Student: The target is a putative bacterial toxin of the PIN family, from a toxin-antitoxin system: MQVFNAFYIVLDSNVIIASFASRGLCYDVFELCLSEHQIVISKALLREIARGLRKKIKLPKSLVKRIQDFLTSESEIAMAAKVPSDSCRDPGDLEILGIALVSRADVIVSGDEDLLALKEFRSIPVLSPREFWHFIQRRVRRSKGCQK

The starting binder is a nanobody, numbered sequentially like the target: QVQLVESGGGLVQAGGSLRLSCAASGFDFSKGIVAWFRRAPGKEREFVAAIGLKRGSTYYADSVKGRFTISRDHAKNTVSLQMNSLRPEDTAVYYCAAMNKTTPFFDLESLYAYWGQGTRVTVSA

The predicted pose of the binder on its target:
């Protein structure tokens, strides 16, 4: 088990995109990772996120650029490793696996059924946003705030 | 009890420089965002600059980019705003604000839970 305060986390693009659609579980996961952990992305993933923000969420170009610059500043940028093409049915999901592999990520968070069906990849667990939220919120070693 | 105390304001001629400081106490300086906002007479408060405390990332309003530099001193729990090439339109009360979260919406004042009382900057023509 890691002795660090932070986990390295790969978030599927849709988790990040959904965070800007409403204040729900994906937003809570995204904010927690930004504040307490280390998000890892690639330039390709960042471009996919930007397209989703522009096309699906309909954010103005200037705001999408601000979010891209923000993510670049707050994330570790990785060049995804090559993974066997049969590791997942959707070629787009191979980018997520490649980022996780090269960065030795602690967890992949995705709502995508094809990724979730793997359960893990090279000993890296694949969790839904709900599964991730429960695991990370239940860790014994929380901040010292104890009861307050 | 979180307290933010600004200092360093004053009167300066156009083209001059000032350095503002925000001393934070009671705030977890290992995460979150500290920002500067300003309010010119008769106007609403507007975003100036922000710094993410975990990674030290900096963000600026277009009107001050290239002229202002925000920085932090972790050892002293202090955030500073170096203001160069000042213009009369920079005249305002400058406020330090903080929140415990890291968010791309760093320019939304409603997200900031803690505020200083402000320091006055006057830039004469």
């Amino acid at each position: 088990m890691q002795v660090f305060n932070a986990f390295y986390i790969v978030l599927d693009s849709n988790v990040i995109i959904a965070s800007f659609a409403s204040r729900g579980l994906c937003y809570d996961v995204f904010e927690l990772c930004l504040s307490e952990h280390q998000i890892v992305i690639s330039k390709a993933l960042l471009r996919e996120i930007a397209r989703g923000l522009r096309k699906k969420i309909k954010l103005p170009k200037s705001l999408v650029k601000r979010i891209q610059d923000f993510l670049t500043s707050e994330s570790e940028i990785a060049m995804a490793a090559k993974v066997p093409s049969d590791s997942c049915r959707d070629p787009g999901d191979l980018e997520i696996l490649g980022i996780a592999l090269v960065s030795r990520a602690d967890v992949i968070v995705s709502g995508d059924e094809d990724l979730l069906a793997l359960k893990e990849f090279r000993s890296i667990p694949v969790l839904s946003p709900r599964e991730f939220w429960h695991f990370i919120q239940r860790r014994v070693r929380r901040s010292k705030g104890c009861q307050k | 009890q979180v307290q933010l105390v600004e200092s360093g304001g004053g009167l300066v001629q156009a083209g001059g420089s000032l350095r503002l400081s925000c001393a934070a106490s009671g705030f977890d300086f290992s995460k979150g965002i500290v920002a500067w906002f300003r309010r010119a007479p008769g106007k609403e408060r507007e975003f100036v600059a922000a710094i993410g405390l975990k990674r030290g990332s900096t963000y600026y309003a277009d009107s001050v980019k290239g002229r202002f530099t925000i920085s932090r001193d972790h050892a002293k729990n202090t955030v500073s705003l170096q203001m160069n090439s000042l213009r009369p339109e920079d005249t305002a009360v400058y406020y330090c604000a903080a929140m415990n979260k890291t968010t791309p919406f760093f320019d939304l004042e409603s997200l900031y839970a803690y505020w200083g009382q402000g320091t006055r900057v006057t830039v004469s023509a």

How does it sit?

Tutor: Every structure and binding outcome here is a computed prediction, not a measurement. The nanobody lies against a mostly helical surface. Its CDR3 loop covers target F20, L34 and F70 and forms a salt bridge with R66. CDR2 hydrogen-bonds around target Q38, S73 and E74, while CDR1 reaches E36.

Student: Binder S30 has no lasting contact, and F106 rests against target R66 and F70. With S30K and F106Y, would binding get stronger?

Tutor: Yes, it is predicted to, so this candidate becomes the parent, the design that further changes build on. K30 grazes target Q2, and Y106 keeps the same neighbours. The added hydroxyl may suit a partly polar site, but neither change is isolated.

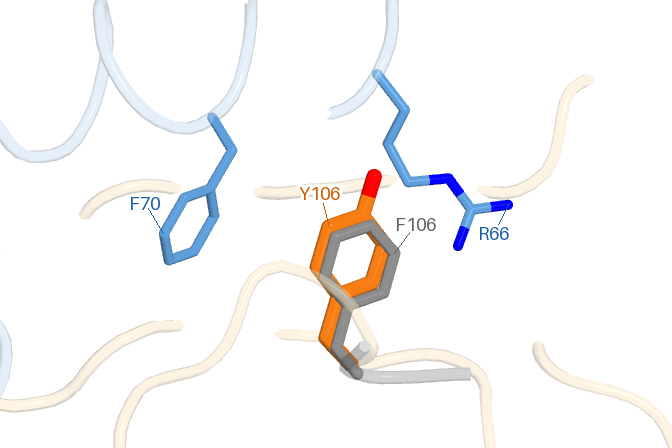
F106Y, with the old side chain gray, the new one orange, and target R66 and F70 blue. These views use one predicted model apiece and draw its polar contacts as dashes; the discussion ignores those that don't recur across predictions.

Student: Binder Y59 meets target F70 and S73 and hydrogen-bonds to E74, while F105 touches target F20 and L63. Do Y59I and F105Y strengthen binding?

Tutor: No, predicted binding gets weaker, and the parent stays. I59 loses those contacts, and Y105 keeps only target L63. Either loss could contribute.

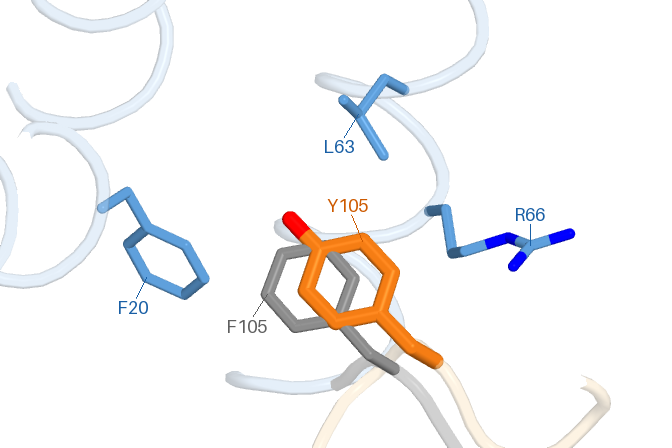
F105Y beside target F20, L63 and R66.

Student: Binder D28 has no regular partner, and D107 forms a salt bridge with target R66. Tell me what D28L and D107T do to affinity.

Tutor: They lower predicted affinity and are dropped. L28 finds no partner either, and T107 hydrogen-bonds to target R66. Threonine may surrender the charge while offering little packing in return, though D28L could also matter.

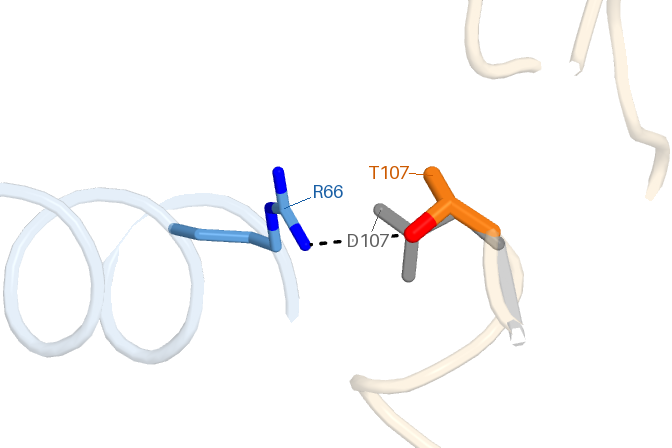
D107T beside target R66.

Student: Binder G52 and L111 lack stable contacts, and F105 touches target F20 and L63. With G52P, F105L and L111E, would binding get stronger?

Tutor: Yes, in the prediction, and all three enter the parent. E111 forms a salt bridge with target R23, P52 brushes target F70 and E74, and L105 just reaches target L63. Binder T102 also gains hydrogen bonds to target E31 and S35. The new charge pair plausibly helps, but the credit can't be divided.

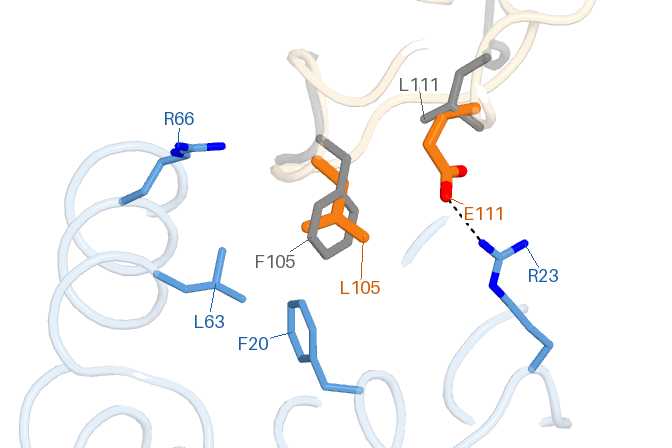
F105L and L111E with target F20, R23, L63 and R66.

Student: Binder E111 now pairs with target R23, and Y59 contacts target F70 and E74. Do Y59R and E111T strengthen binding?

Tutor: No, modelled binding gets far weaker, so the parent stands. The candidate can't be placed reliably, leaving no contacts to interpret. Removing an aromatic contact and a salt bridge together may be too costly.

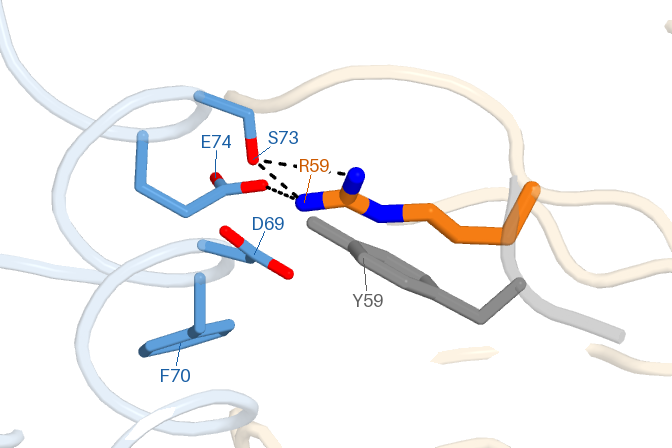
Y59R with target D69, F70, S73 and E74.

Student: Binder T102 nestles against target L34, S35 and F70, hydrogen-bonding to E31 and S35. Tell me what T102R does to affinity.

Tutor: It lowers computed affinity sharply and is discarded. R102 gains a salt bridge with target E74, but the binder shifts, and its K31 loses the bridge to target E36. Arginine is probably too long for a spot that fits threonine closely.

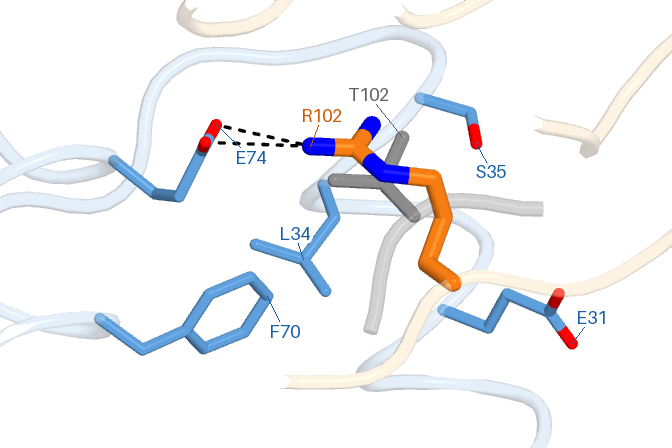
T102R among target E31, L34, S35, F70 and E74.

Student: Binder P52 brushes target F70 and E74, K101 lies against target E31 near the positive R23, and Y106 meets target R66 and F70. With P52G, K101L and Y106F, would binding get stronger?

Tutor: No, it is expected to weaken greatly, and the parent stays. G52 loses contact, L101 only skims target Y27, E31 and S35, and F106 keeps just target F70. Binder T102 also lets go of target S35. These losses seem to outweigh any relief from charge repulsion.

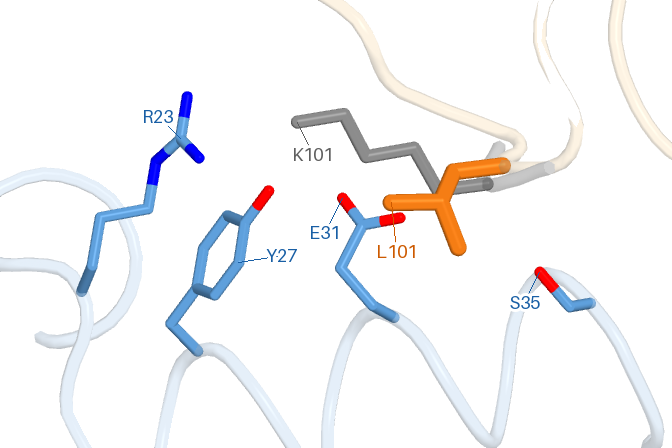
K101L near target R23, Y27, E31 and S35.

Student: Binder D107 still has its salt bridge with target R66. Does D107L strengthen binding?

Tutor: Yes, it strengthens predicted binding and joins the parent. L107 lies against target R66, which now pairs with D62 in the binder's framework. Leucine probably covers the arginine's hydrocarbon stretch while another acid satisfies its charge.

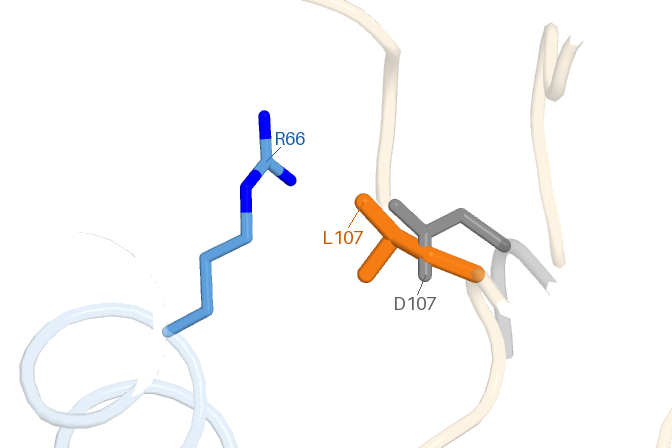
D107L beside target R66.

Student: In this parent, Y106 hydrogen-bonds to target R66 and leans on F70. Tell me what Y106F does to affinity.

Tutor: It lowers modelled affinity, so tyrosine stays. F106 still meets target F70, but target R66 loses both the hydrogen bond and its bridge to binder D62. The hydroxyl may hold that arginine in position.

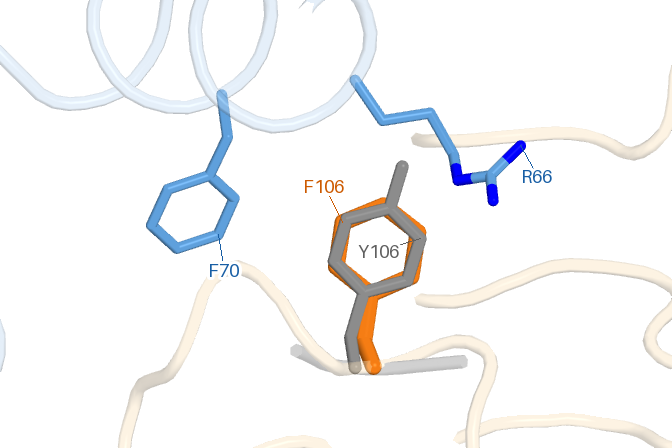
Y106F beside target R66 and F70.

Student: Binder N100 lightly touches target E31 and S35, and Y106 contacts target R66 and F70. With N100T and Y106F together, would binding get stronger?

Tutor: No, it is predicted to weaken, and neither is kept. T100 makes the same light contacts, while target R66 again loses its links to binder positions 106 and 62. The missing hydroxyl is the likely cause.

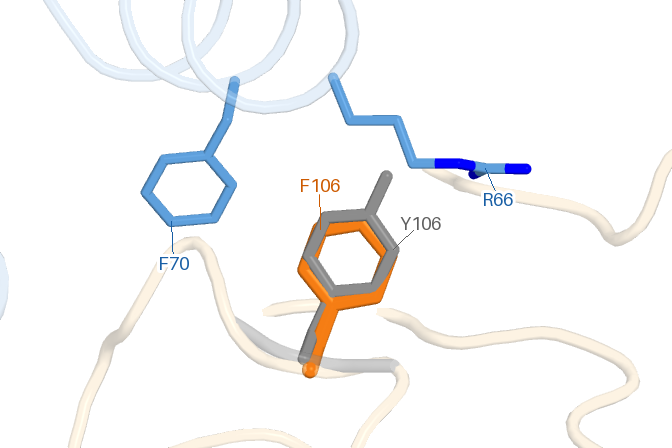
Y106F with target R66 and F70.

Student: Binder K31 pairs with target E36, N100 grazes target E31 and S35, and P104 sits among target F20, F30, I67 and F70. Do K31S, N100T and P104V strengthen binding?

Tutor: No, computed binding gets weaker, and the parent stands. S31 merely brushes target S35, T100 loses contact, and V104 misses target F30. The lost salt bridge and poorer hydrophobic fit could both contribute.

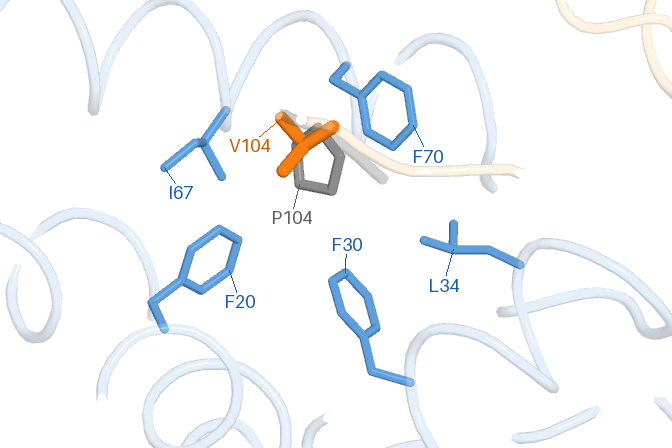
P104V among target F20, F30, L34, I67 and F70.

Student: Binder S57 hydrogen-bonds to target E74. Tell me what S57Q does to affinity.

Tutor: It leaves predicted affinity about unchanged, so serine stays. Q57 rests against target S73 instead, and some nearby contacts rearrange. That hydrogen bond appears dispensable.

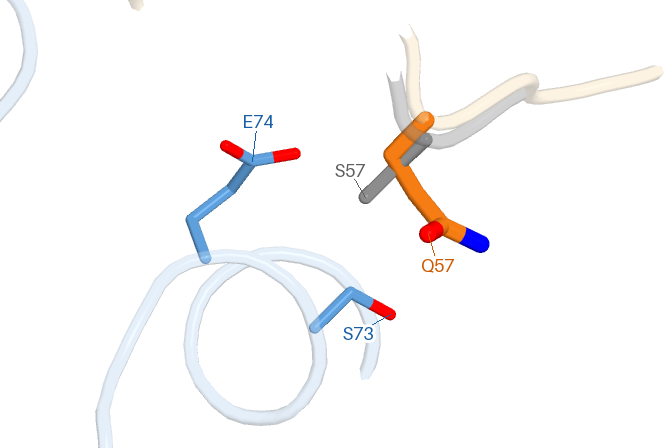
S57Q beside target S73 and E74.

Student: Binder Y106 offers its hydroxyl to target R66 and its ring to F70. With Y106D, would binding get stronger?

Tutor: No, it is expected to weaken greatly, and the change is dropped. D106 touches target F70 and forms a salt bridge with R66, but binder D62 loses its own. Aspartate probably just swaps one charge pair for another while sacrificing the ring's broad surface.

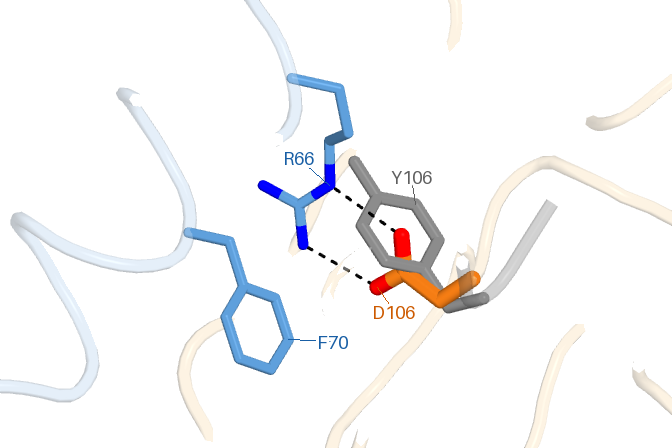
Y106D beside target R66 and F70.

Student: Binder P104 contacts target F20, F30, I67 and F70. Does P104I alone strengthen binding?

Tutor: No, modelled binding gets weaker, so proline stays. I104 misses target F30, and binder T102 loses hydrogen bonds to target E31 and S35, plus contact with F70. Proline's compact ring may both fit this patch and shape the loop.

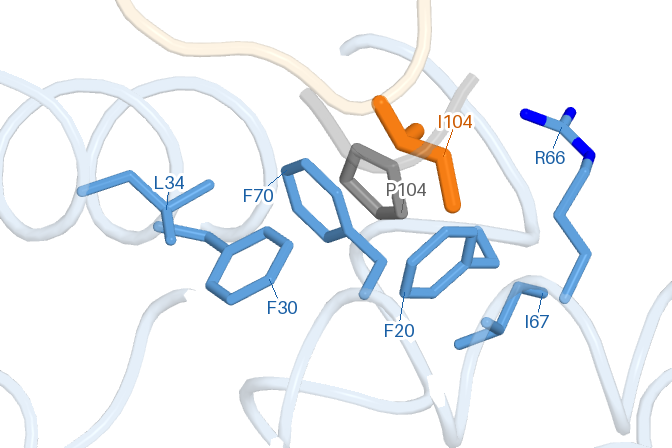
P104I among target F20, F30, I67 and F70.

Student: Binder P52 rests against target E74, N100 skims target E31 and S35, and P104 occupies that hydrophobic patch. Tell me what P52D, N100M and P104L do to affinity.

Tutor: They lower predicted affinity sharply, and none is kept. No trustworthy placement emerges, so contacts can't explain it. An acid beside target E74 and the loss of two loop-stiffening prolines are possible causes.

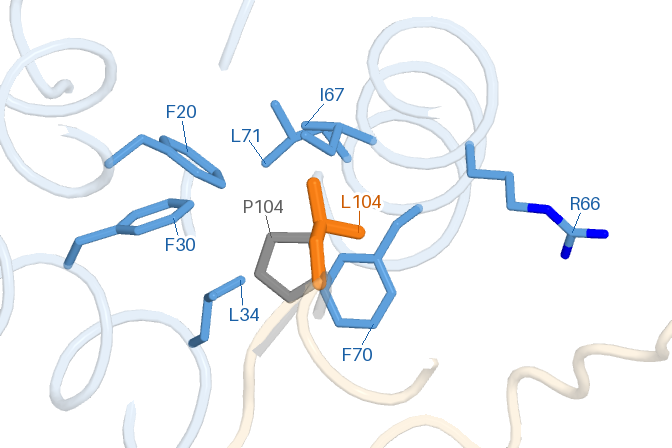
P104L laid onto the parent's pose, among target F20, F30, L34, I67, F70 and L71.

Student: Which design is best overall?

Tutor: The one carrying S30K, G52P, F105L, F106Y, D107L and L111E. It is predicted to bind far better than the start, with a confidently modelled interface: QVQLVESGGGLVQAGGSLRLSCAASGFDFKKGIVAWFRRAPGKEREFVAAIPLKRGSTYYADSVKGRFTISRDHAKNTVSLQMNSLRPEDTAVYYCAAMNKTTPLYLLESEYAYWGQGTRVTVSA

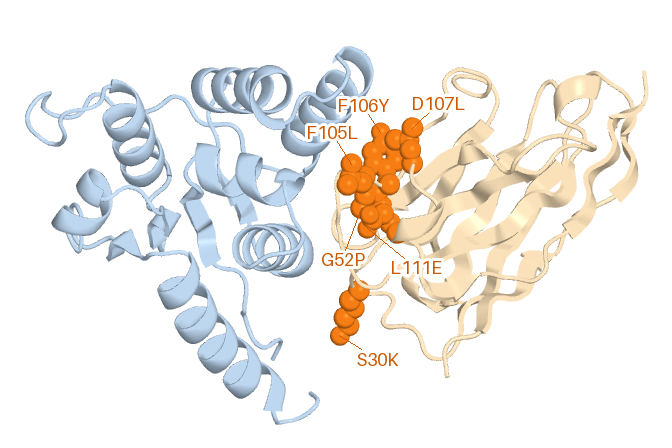
The final complex, with the target pale blue, the binder pale orange, and side chains that differ from the start as orange spheres.

Student: What does this target want from a binder?

Tutor: The predictions favor a compact CDR3 centre: threonine at 102 against target L34, S35 and F70, and proline at 104 among target F20, F30, I67 and F70. Around target R66, they favor a division of labour, with binder Y106 supplying a hydrogen bond, L107 nonpolar surface and D62 the opposite charge.

At the edges, the favored design has lysine at 31 for target E36, glutamate at 111 for target R23, tyrosine at 59 for target F70 and E74, and proline at 52, though evidence for these comes only from combined changes. Binder position 57 accepts serine or glutamine.

The predictions argue against a long, charged side chain at 102, branched replacements for proline at 104, and losing the hydroxyl or ring at 106. They also discourage adding a salt bridge at the expense of a close fit.